# Nanobody substitutions against a Pseudomonas DUF3305 protein

Target, a DUF3305 domain-containing protein from Pseudomonas: MKKLEFELQPLRVPSDWTITINNLYEIELTPETAHWFSSSVLLGGARQSTGYCFDSRVEPEGDPKGEFVVEFLTIKYDRKGEPIGDSAKTLEIFRTTCKKKYIEKIEQYMREN

Starting nanobody, numbered sequentially along the chain: QWQLVESGGGLVQAGGSLRLSCTASGRTLSNVYAGWYRQTAGNEREWVAFILPLGMTLYADSVKGRFTISRDNAKNTVYLQMNSLKPEDTAVYYCARIDNKIGTDDSSTYWGQGTPVTVSS

Co-folded model of the target and the binder:
């Protein structure tokens, strides 16, 4: 019987960054856990003051042999604080099979931007 | 040689709903910016919604909360679910596929033929 509920993955998030979507749990990607990695967005975040943000998932979704994929981008915001969607620009797409490298890359991006 | 094919436009009363579809042949919609613009006569095309390569969605203020963009990668199709329609939503709706070249400001946009939407009061 599966009554166990996993905790979210601890992340080092700088004070002016917001994690906007969080479906990343403190588990490894295996055949037994793959359904926990099936979300269309696994982890996403933004720093609205600068417009830097990221979005990520496993590709293929829920595949135990999948890659962690992160899109790093900028978005401009209007005076009301709403995103101007056609201003979005992709800076980098990063792929890895290693969850540790995926997390480290995101944390580094947040520190540096 | 490849095409974006829009469907689902038509006439609807205010407060009603429509679902627009955009299917690509020959090119994927799963790893690009894809979305919708709309245009009234004598005006420039207005951005409505995008879905980004990894699934982030973005909306113009005028449609936020009423419209939902989604993508079905298996069908190579992007949808725009339009609820609570207003007469101001009357326009020709264009599907757009945007190649956003990474590391540059350059992009290229490919447009569908457009699908008319009329919202009557």
């Amino acid at each position: 019987m599966k009554k166990l509920e996993f905790e979210l993955q601890p992340l080092r998030v700088p004070s002016d960054w917001t994690i906007t979507i969080n479906n990343l749990y403190e588990i490894e990607l295996t055949p037994e856990t793959a359904h926990w990695f099936s979300s269309s967005v696994l982890l996403g975040g933004a720093r609205q003051s600068t417009g830097y943000c990221f979005d990520s998932r496993v590709e293929p979704e829920g595949d135990p042999k999948g890659e962690f994929v992160v899109e790093f981008l900028t978005i401009k915001y209007d005076r009301k604080g709403e995103p101007i969607g056609d201003s979005a620009k992709t800076l980098e797409i990063f792929r890895t099979t290693c969850k540790k490298k995926y997390i480290e890359k995101i944390e580094q991006y947040m520190r540096e931007n | 040689q490849w095409q974006l094919v829009e469907s689902g436009g038509g006439l609807v009363q205010a407060g009603g709903s429509l679902r627009l579809s955009c299917t690509a042949s020959g090119r994927t919609l799963s790893n690009v910016y894809a979305g919708w613009y709309r245009q009234t006569a004598g005006n420039e095309r207005e951005w409505v919604a995008f879905i980004l390569p990894l699934g982030m969605t973005l909306y113009a203020d005028s449609v936020k909360g009423r419209f939902t963009i989604s993508r079905d990668n298996a069908k190579n199709t992007v949808y725009l679910q339009m609820n609570s329609l207003k007469p101001e939503d009357t326009a020709v709706y264009y599907c757009a596929r945007i190649d956003n070249k990474i590391g540059t400001d350059d992009s290229s946009t490919y447009w569908g033929q457009g699908t008319p939407v009329t919202v009557s009061s």

All structures and outcomes here are computed predictions, not experimental measurements.

## p.Asn100Trp

The CDR3 substitution p.Asn100Trp ranks worse than its parent, the starting nanobody. Asn100 only grazes target Ala88 and Lys89, and with tryptophan the complex cannot be modelled reliably. The large indole may not fit here.

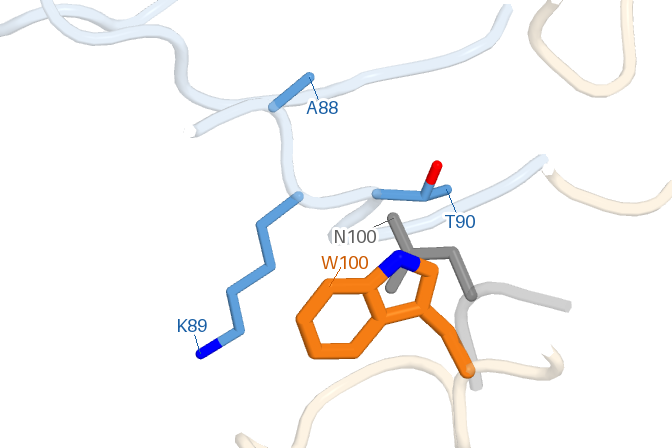
The p.Asn100Trp site near target Ala88, Lys89 and Thr90, with the old side chain gray, the new one orange and target residues blue. Each close-up shows one of several predicted models, with close polar atoms joined by dashes; the text goes by what most predictions agree on, which may be fewer bonds.

## p.Leu54Ile

In CDR2, p.Leu54Ile is predicted to diminish binding. Leu54 lies against the target strand residues Asp55, Val69, Val70 and Glu71, whereas the mutant has no dependable placement. Isoleucine is similar in size and hydrophobicity but branches closer to the backbone, which suggests that shape matters.

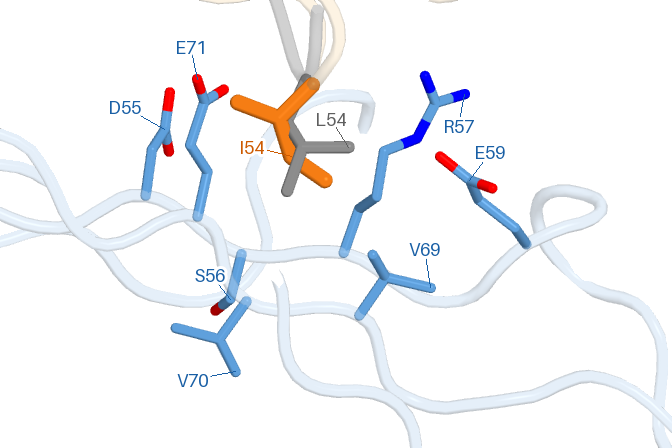
Close-up of p.Leu54Ile with target Asp55, Val69, Val70 and Glu71.

## p.Gly55Arg

The CDR2 mutant p.Gly55Arg ranks worse. Binder Gly55 makes only marginal contact with target Val41 and Asp55. Arginine could in principle pair with that aspartate, but no convincing complex emerges, so the loop may need glycine's small size or backbone freedom.

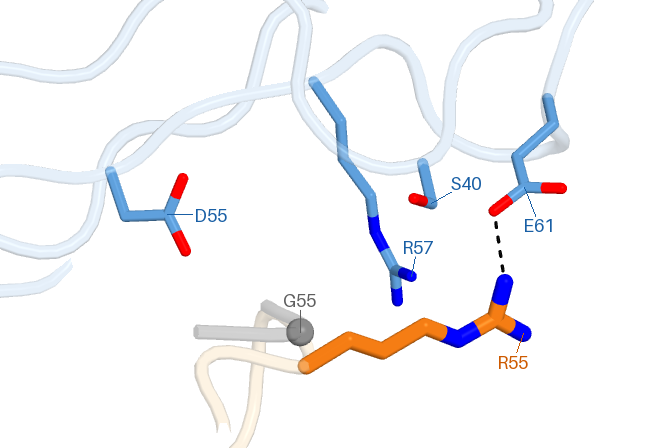
The p.Gly55Arg site with target Ser40, Asp55, Arg57 and Glu61.

## p.Asn100Glu

With p.Asn100Glu the ranking is about level, and the parent is kept. Where asparagine brushes the target, glutamate rests against Lys89 and Thr90 and hydrogen-bonds to the Thr90 backbone. Binder Thr104 replaces Asp105 in bonding to target Lys89, and binder Trp47 reaches target Ile84, but Leu54 loses target Asp55. Gains and losses appear to cancel.

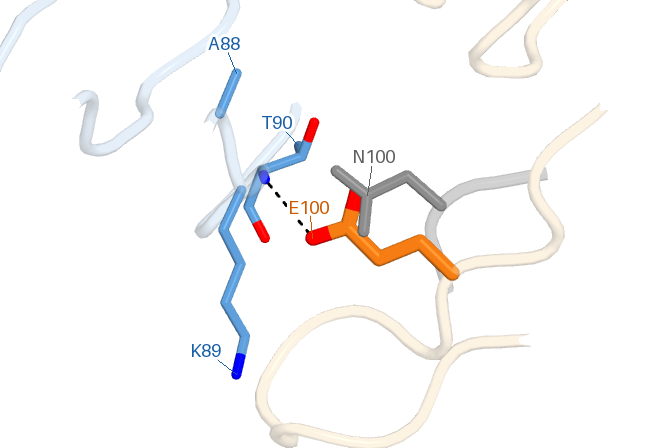
View of p.Asn100Glu beside target Ala88, Lys89 and Thr90.

## p.Leu54Phe

Predicted binding diminishes with p.Leu54Phe. Leucine's fit against target Asp55 and Val69 to Glu71 gives way to an uncertain arrangement. Phenylalanine is also nonpolar, but its ring may be too large or too flat for this patch.

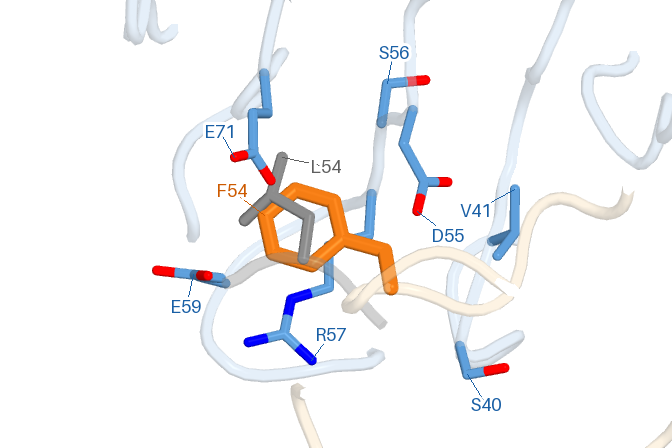
The p.Leu54Phe site among target Val41, Asp55, Arg57 and Glu71.

## p.Phe50Asn

The CDR2 substitution p.Phe50Asn ranks far worse. Phe50 covers Gly85 and Asp86 in a target loop, and the mutant cannot be placed with confidence. Because glycine leaves its backbone open to close packing, a small polar amide is plausibly a poor replacement for a nonpolar cover.

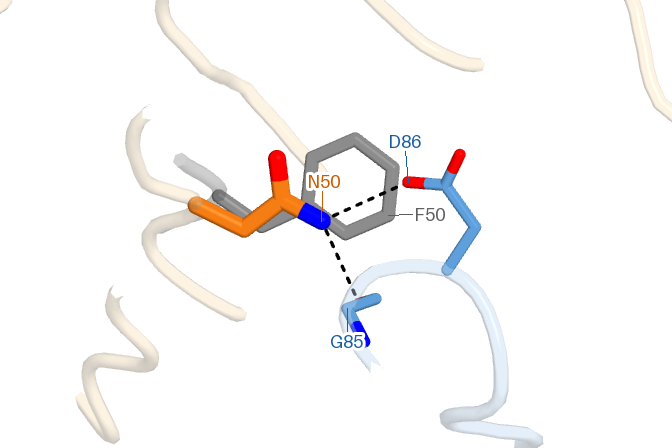
Close-up of p.Phe50Asn with target Gly85 and Asp86.

## p.Leu58Phe

Predicted binding is essentially unchanged by p.Leu58Phe in CDR2, which is not carried forward. Leucine touches target Ile75, Pro83 and Gly85; phenylalanine keeps Ile75 and Pro83, and the nanobody shifts on the target. Binder Leu54 gains contacts with target Asp55 and Ser56, while Tyr33 in CDR1 loses its hydrogen bonds to target Thr90. The ring seems to be accommodated by trading contacts.

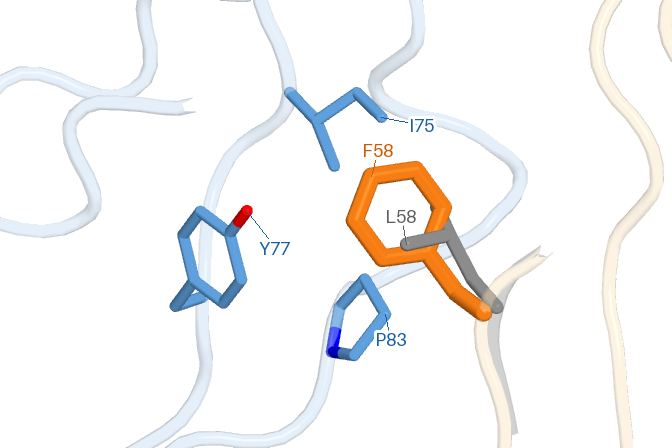
View of p.Leu58Phe near target Ile75, Tyr77 and Pro83, with the parent laid onto the new pose.

## p.Pro53Arg

In CDR2, p.Pro53Arg is predicted to boost binding, and this mutant becomes the parent. Proline simply leans on target Glu71. Arginine keeps that contact, adds a salt bridge to the carboxylate, and reaches target Thr90 with packing and a hydrogen bond. A long, positive side chain appears well matched to this acidic spot.

Nearby, binder Tyr33 hydrogen-bonds to Glu71, Leu54 meets target Arg57, and Gly103 forms a main-chain hydrogen bond with the Thr90 backbone. These gains seem to outweigh the lost contacts of binder Ile102 with target Ile93 and of the Asp105 backbone with target Lys89.

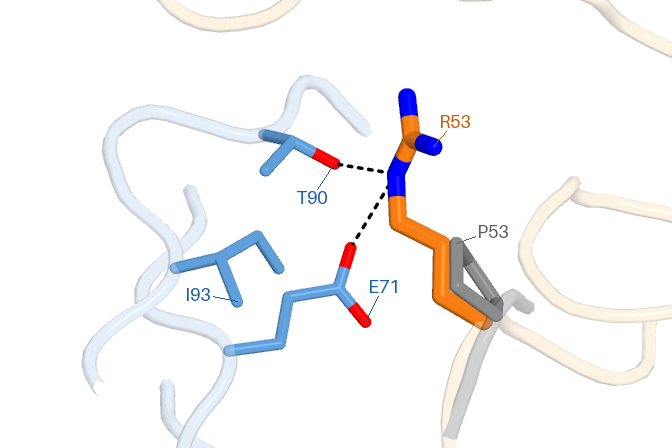
The p.Pro53Arg site with target Glu71, Thr90 and Ile93.

## p.Ile102Leu

Against the new parent, p.Ile102Leu in CDR3 ranks worse. Isoleucine contacts target Thr90, and leucine extends further to Leu91 and Glu92. However, binder Tyr33 and Gly103 lose their hydrogen bonds to the Thr90 backbone, and Arg53 no longer lies against that residue. The broader contact probably does not repay this disruption.

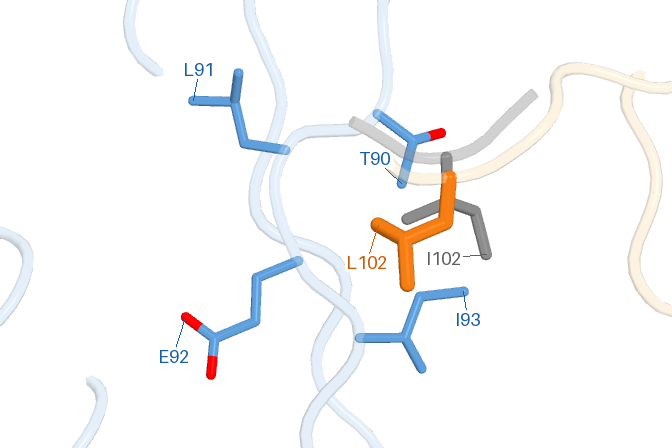
Close-up of p.Ile102Leu along target Thr90 to Ile93.

## p.Leu54Ser

The p.Leu54Ser substitution is predicted to diminish binding sharply. In this parent, Leu54 spans target Asp55 to Arg57 and Val69 to Glu71; with serine, no trustworthy complex is found. A short hydroxyl side chain is presumably unable to bridge these strands.

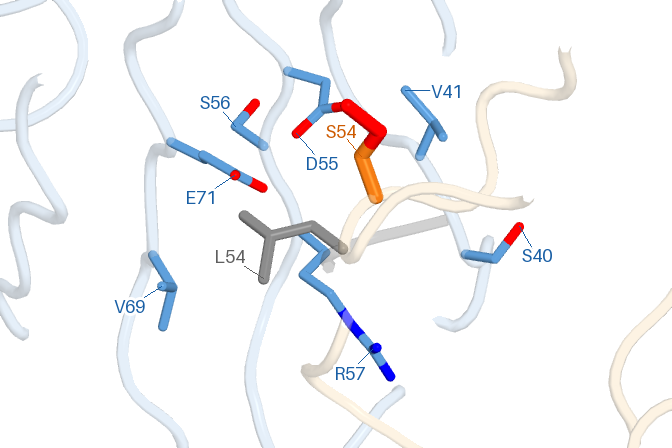
The p.Leu54Ser site with target Asp55, Ser56, Arg57, Val69 and Glu71.

## p.Gly103Ile

The CDR3 mutant p.Gly103Ile ranks worse. Glycine's backbone bond to target Thr90 disappears, and isoleucine makes no lasting contact in return. Binder Tyr33 also loses its bond to the Thr90 backbone, although Ile102 regains target Ile93. A side chain here may prevent the loop conformation that brings the backbones together.

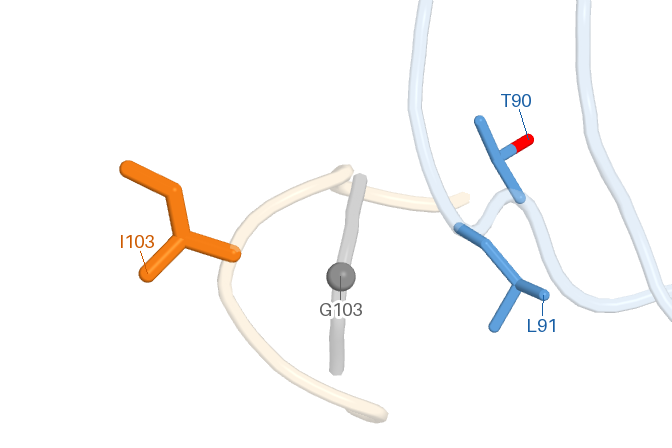
View of p.Gly103Ile beside target Thr90 and Leu91.

## p.Gly103Leu

Binding is expected to diminish with p.Gly103Leu. Leucine finds no stable partner, and the target Thr90 backbone again loses its bonds to binder positions 33 and 103. Since the isomers behave alike, the cost probably comes from replacing glycine with bulk, wherever the side chain branches.

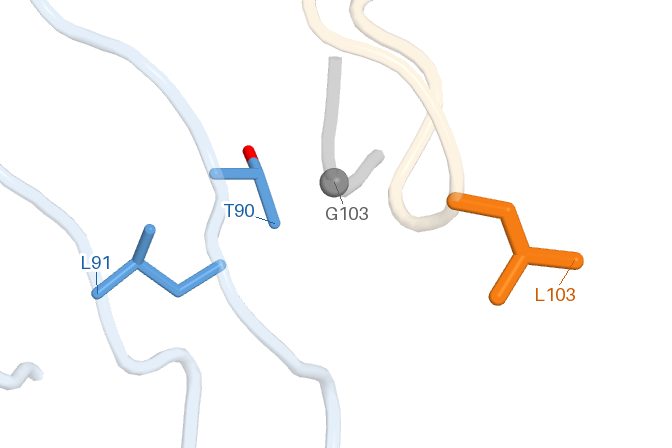
Close-up of p.Gly103Leu with target Thr90 and Leu91.

## p.Arg53Ser

The mutant p.Arg53Ser ranks worse. Serine hydrogen-bonds to target Glu71 but provides neither arginine's salt bridge nor its reach to Thr90. In CDR3, Gly103 loses its bond to Thr90 and Asp105 its salt bridge to target Lys89. Polarity alone seems insufficient without arginine's length and charge.

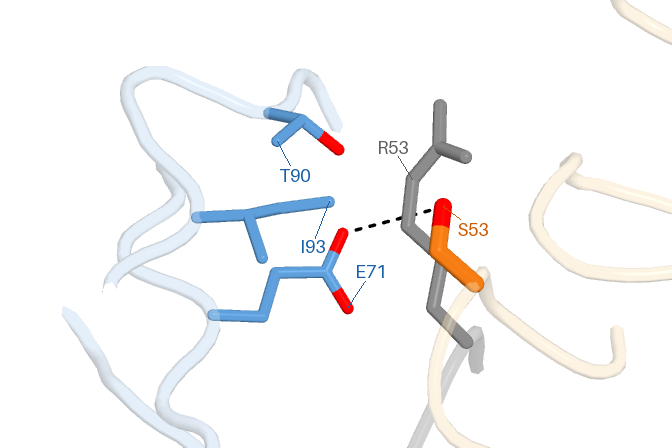
The p.Arg53Ser site near target Glu71, Thr90 and Ile93.

## p.Leu54Asn

With p.Leu54Asn the nanobody ranks far worse. Leucine's packing across the target strands around Asp55 and Val70 is replaced by no well-defined binding mode. Asparagine resembles leucine in outline but is polar, which points to a need for hydrophobicity as well as shape.

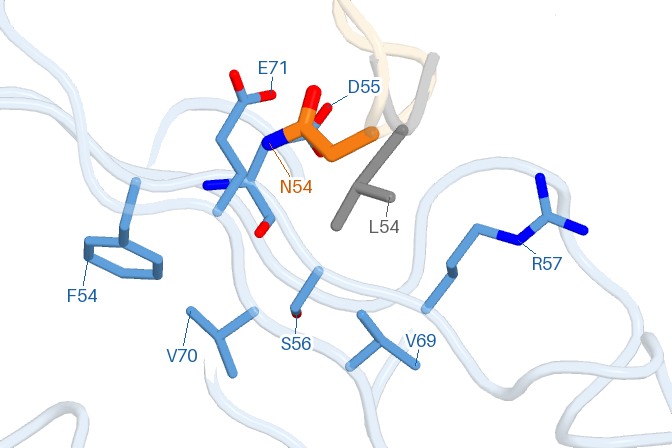
The p.Leu54Asn mutant laid onto the parent's pose, with target Phe54 to Arg57 and Val69 to Glu71.

## p.Ser108Asn

The CDR3 substitution p.Ser108Asn leaves the ranking about the same and is not kept. Neither serine nor asparagine engages the target consistently, so a neutral result fits, even though binder Leu58 picks up target Pro83.

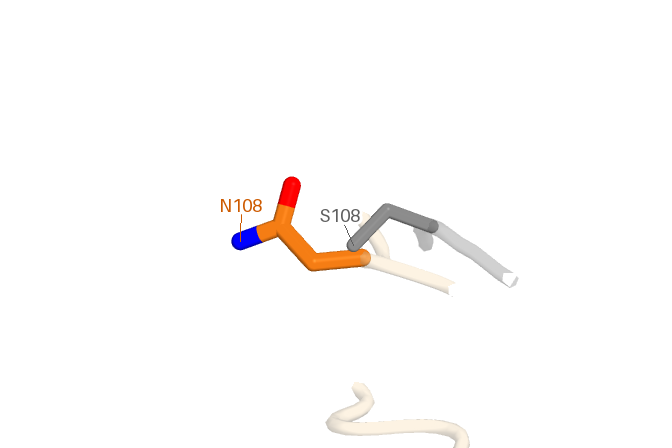
Close-up of p.Ser108Asn, with no target residue near enough to draw.

## p.Met56His

In CDR2, p.Met56His is predicted to diminish binding. Met56 sits against target Asp55 and hydrogen-bonds to it through the binder backbone. Histidine keeps the packing and adds target Ile21, but the hydrogen bond is gone. The rigid ring may hold the loop less favorably than flexible methionine does.

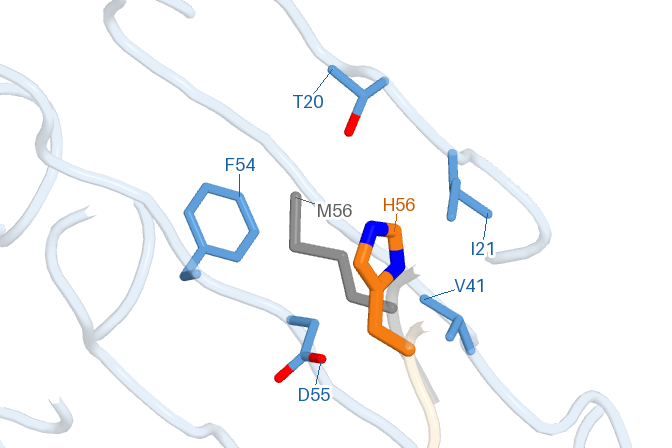
The p.Met56His site with target Ile21, Val41, Phe54 and Asp55.

## p.Leu52Pro

The CDR2 mutant p.Leu52Pro ranks better and becomes the parent, retaining Arg53. Leucine only skims target Glu71, Leu73 and Ala88, and proline touches Glu71 and Leu73 just as lightly. The gains lie with its neighbors: Arg53 reaches target Ile93, the Leu54 backbone bonds to target Glu71, and Met56 meets target Leu73, though Tyr33 gives up its bond to Glu71. Proline restricts the backbone and may hold CDR2 in a better-fitting shape.

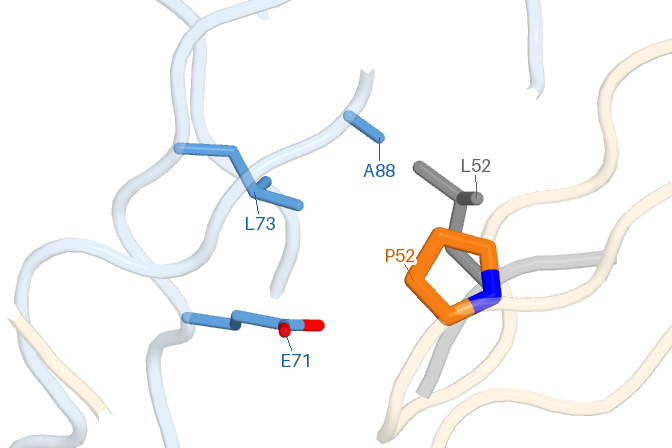
View of p.Leu52Pro near target Glu71, Leu73 and Ala88.

## p.Leu54Arg

Predicted binding diminishes greatly with p.Leu54Arg. The parent's leucine contacts target Asp55, Arg57 and Val69 to Glu71, while the mutant yields no credible docking. Despite the acidic residues nearby, a long charged side chain may be hard to bury here and could be repelled by target Arg57.

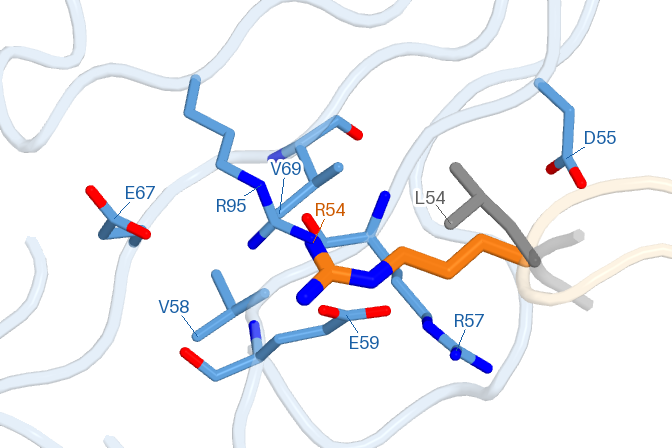
The p.Leu54Arg mutant laid onto the parent's pose, with target Asp55, Arg57, Glu59 and Val69.

## p.Phe50Val

The p.Phe50Val substitution is predicted to boost binding and is carried forward. Phenylalanine touches target Gly85 and Asp86, whereas valine touches only Gly85, so the contacts do not explain the gain. Together with the asparagine result, obtained on an earlier parent, this suggests that nonpolar character matters more here than an aromatic ring.

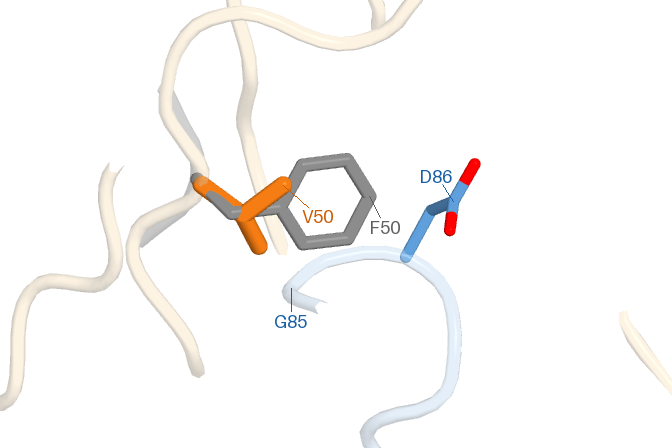
Close-up of p.Phe50Val with target Gly85 and Asp86.

## p.Phe50Val/p.Leu52Pro/p.Pro53Arg

The best design overall carries p.Phe50Val/p.Leu52Pro/p.Pro53Arg, all in CDR2. It ranks far better than the starting nanobody, and its interface is modelled with confidence.

Its sequence is: QWQLVESGGGLVQAGGSLRLSCTASGRTLSNVYAGWYRQTAGNEREWVAVIPRLGMTLYADSVKGRFTISRDNAKNTVYLQMNSLKPEDTAVYYCARIDNKIGTDDSSTYWGQGTPVTVSS

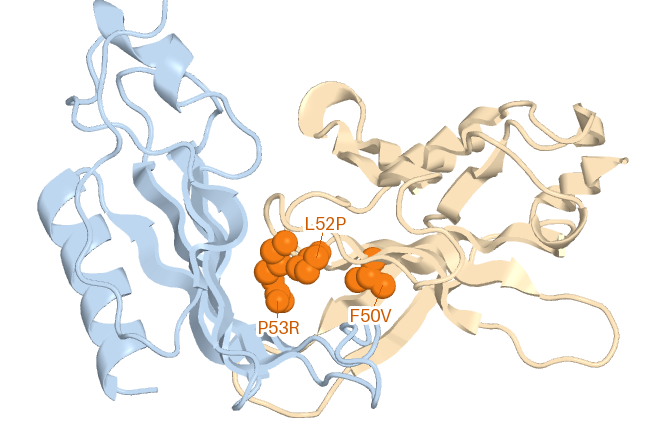
The whole complex, with the target pale blue, the binder pale orange and the side chains of p.Phe50Val/p.Leu52Pro/p.Pro53Arg as orange spheres.

## What the predictions favor for this target

The predictions favor a binder whose CDR2 fits closely across the target strands bearing Asp55 and Glu71. Leucine is preferred at binder position 54: the other hydrophobic residues tried rank worse, and the polar or charged ones far worse. Position 53 favors a long, positive side chain that pairs with target Glu71 and reaches Thr90. Around these, the preferred binder residues are proline at 52, probably for loop shape, glycine at 55 and methionine at 56, whose backbones bond to target Asp55, and a compact nonpolar valine at 50 over target Gly85.

Target Thr90 is another focus, hydrogen-bonded by binder Tyr33, Arg53 and Gly103 and touched by Ile102. Binder Trp47 covers target Ile84 to Asp86, while Lys64 and Asp105 form salt bridges with target Glu82 and Lys89, respectively. No mutant tests Tyr33, Trp47, Lys64 or Asp105, so their importance is inferred from the model alone.

The binder tolerates phenylalanine at 58, glutamate at 100 and asparagine at 108 without predicted benefit. The predictions argue against replacing Leu54, putting bulk at Gly55 or Gly103, and using asparagine at 50, serine at 53 or tryptophan at 100. They also disfavor extra packing that comes at the expense of backbone hydrogen bonds, as with histidine at 56 and leucine at 102.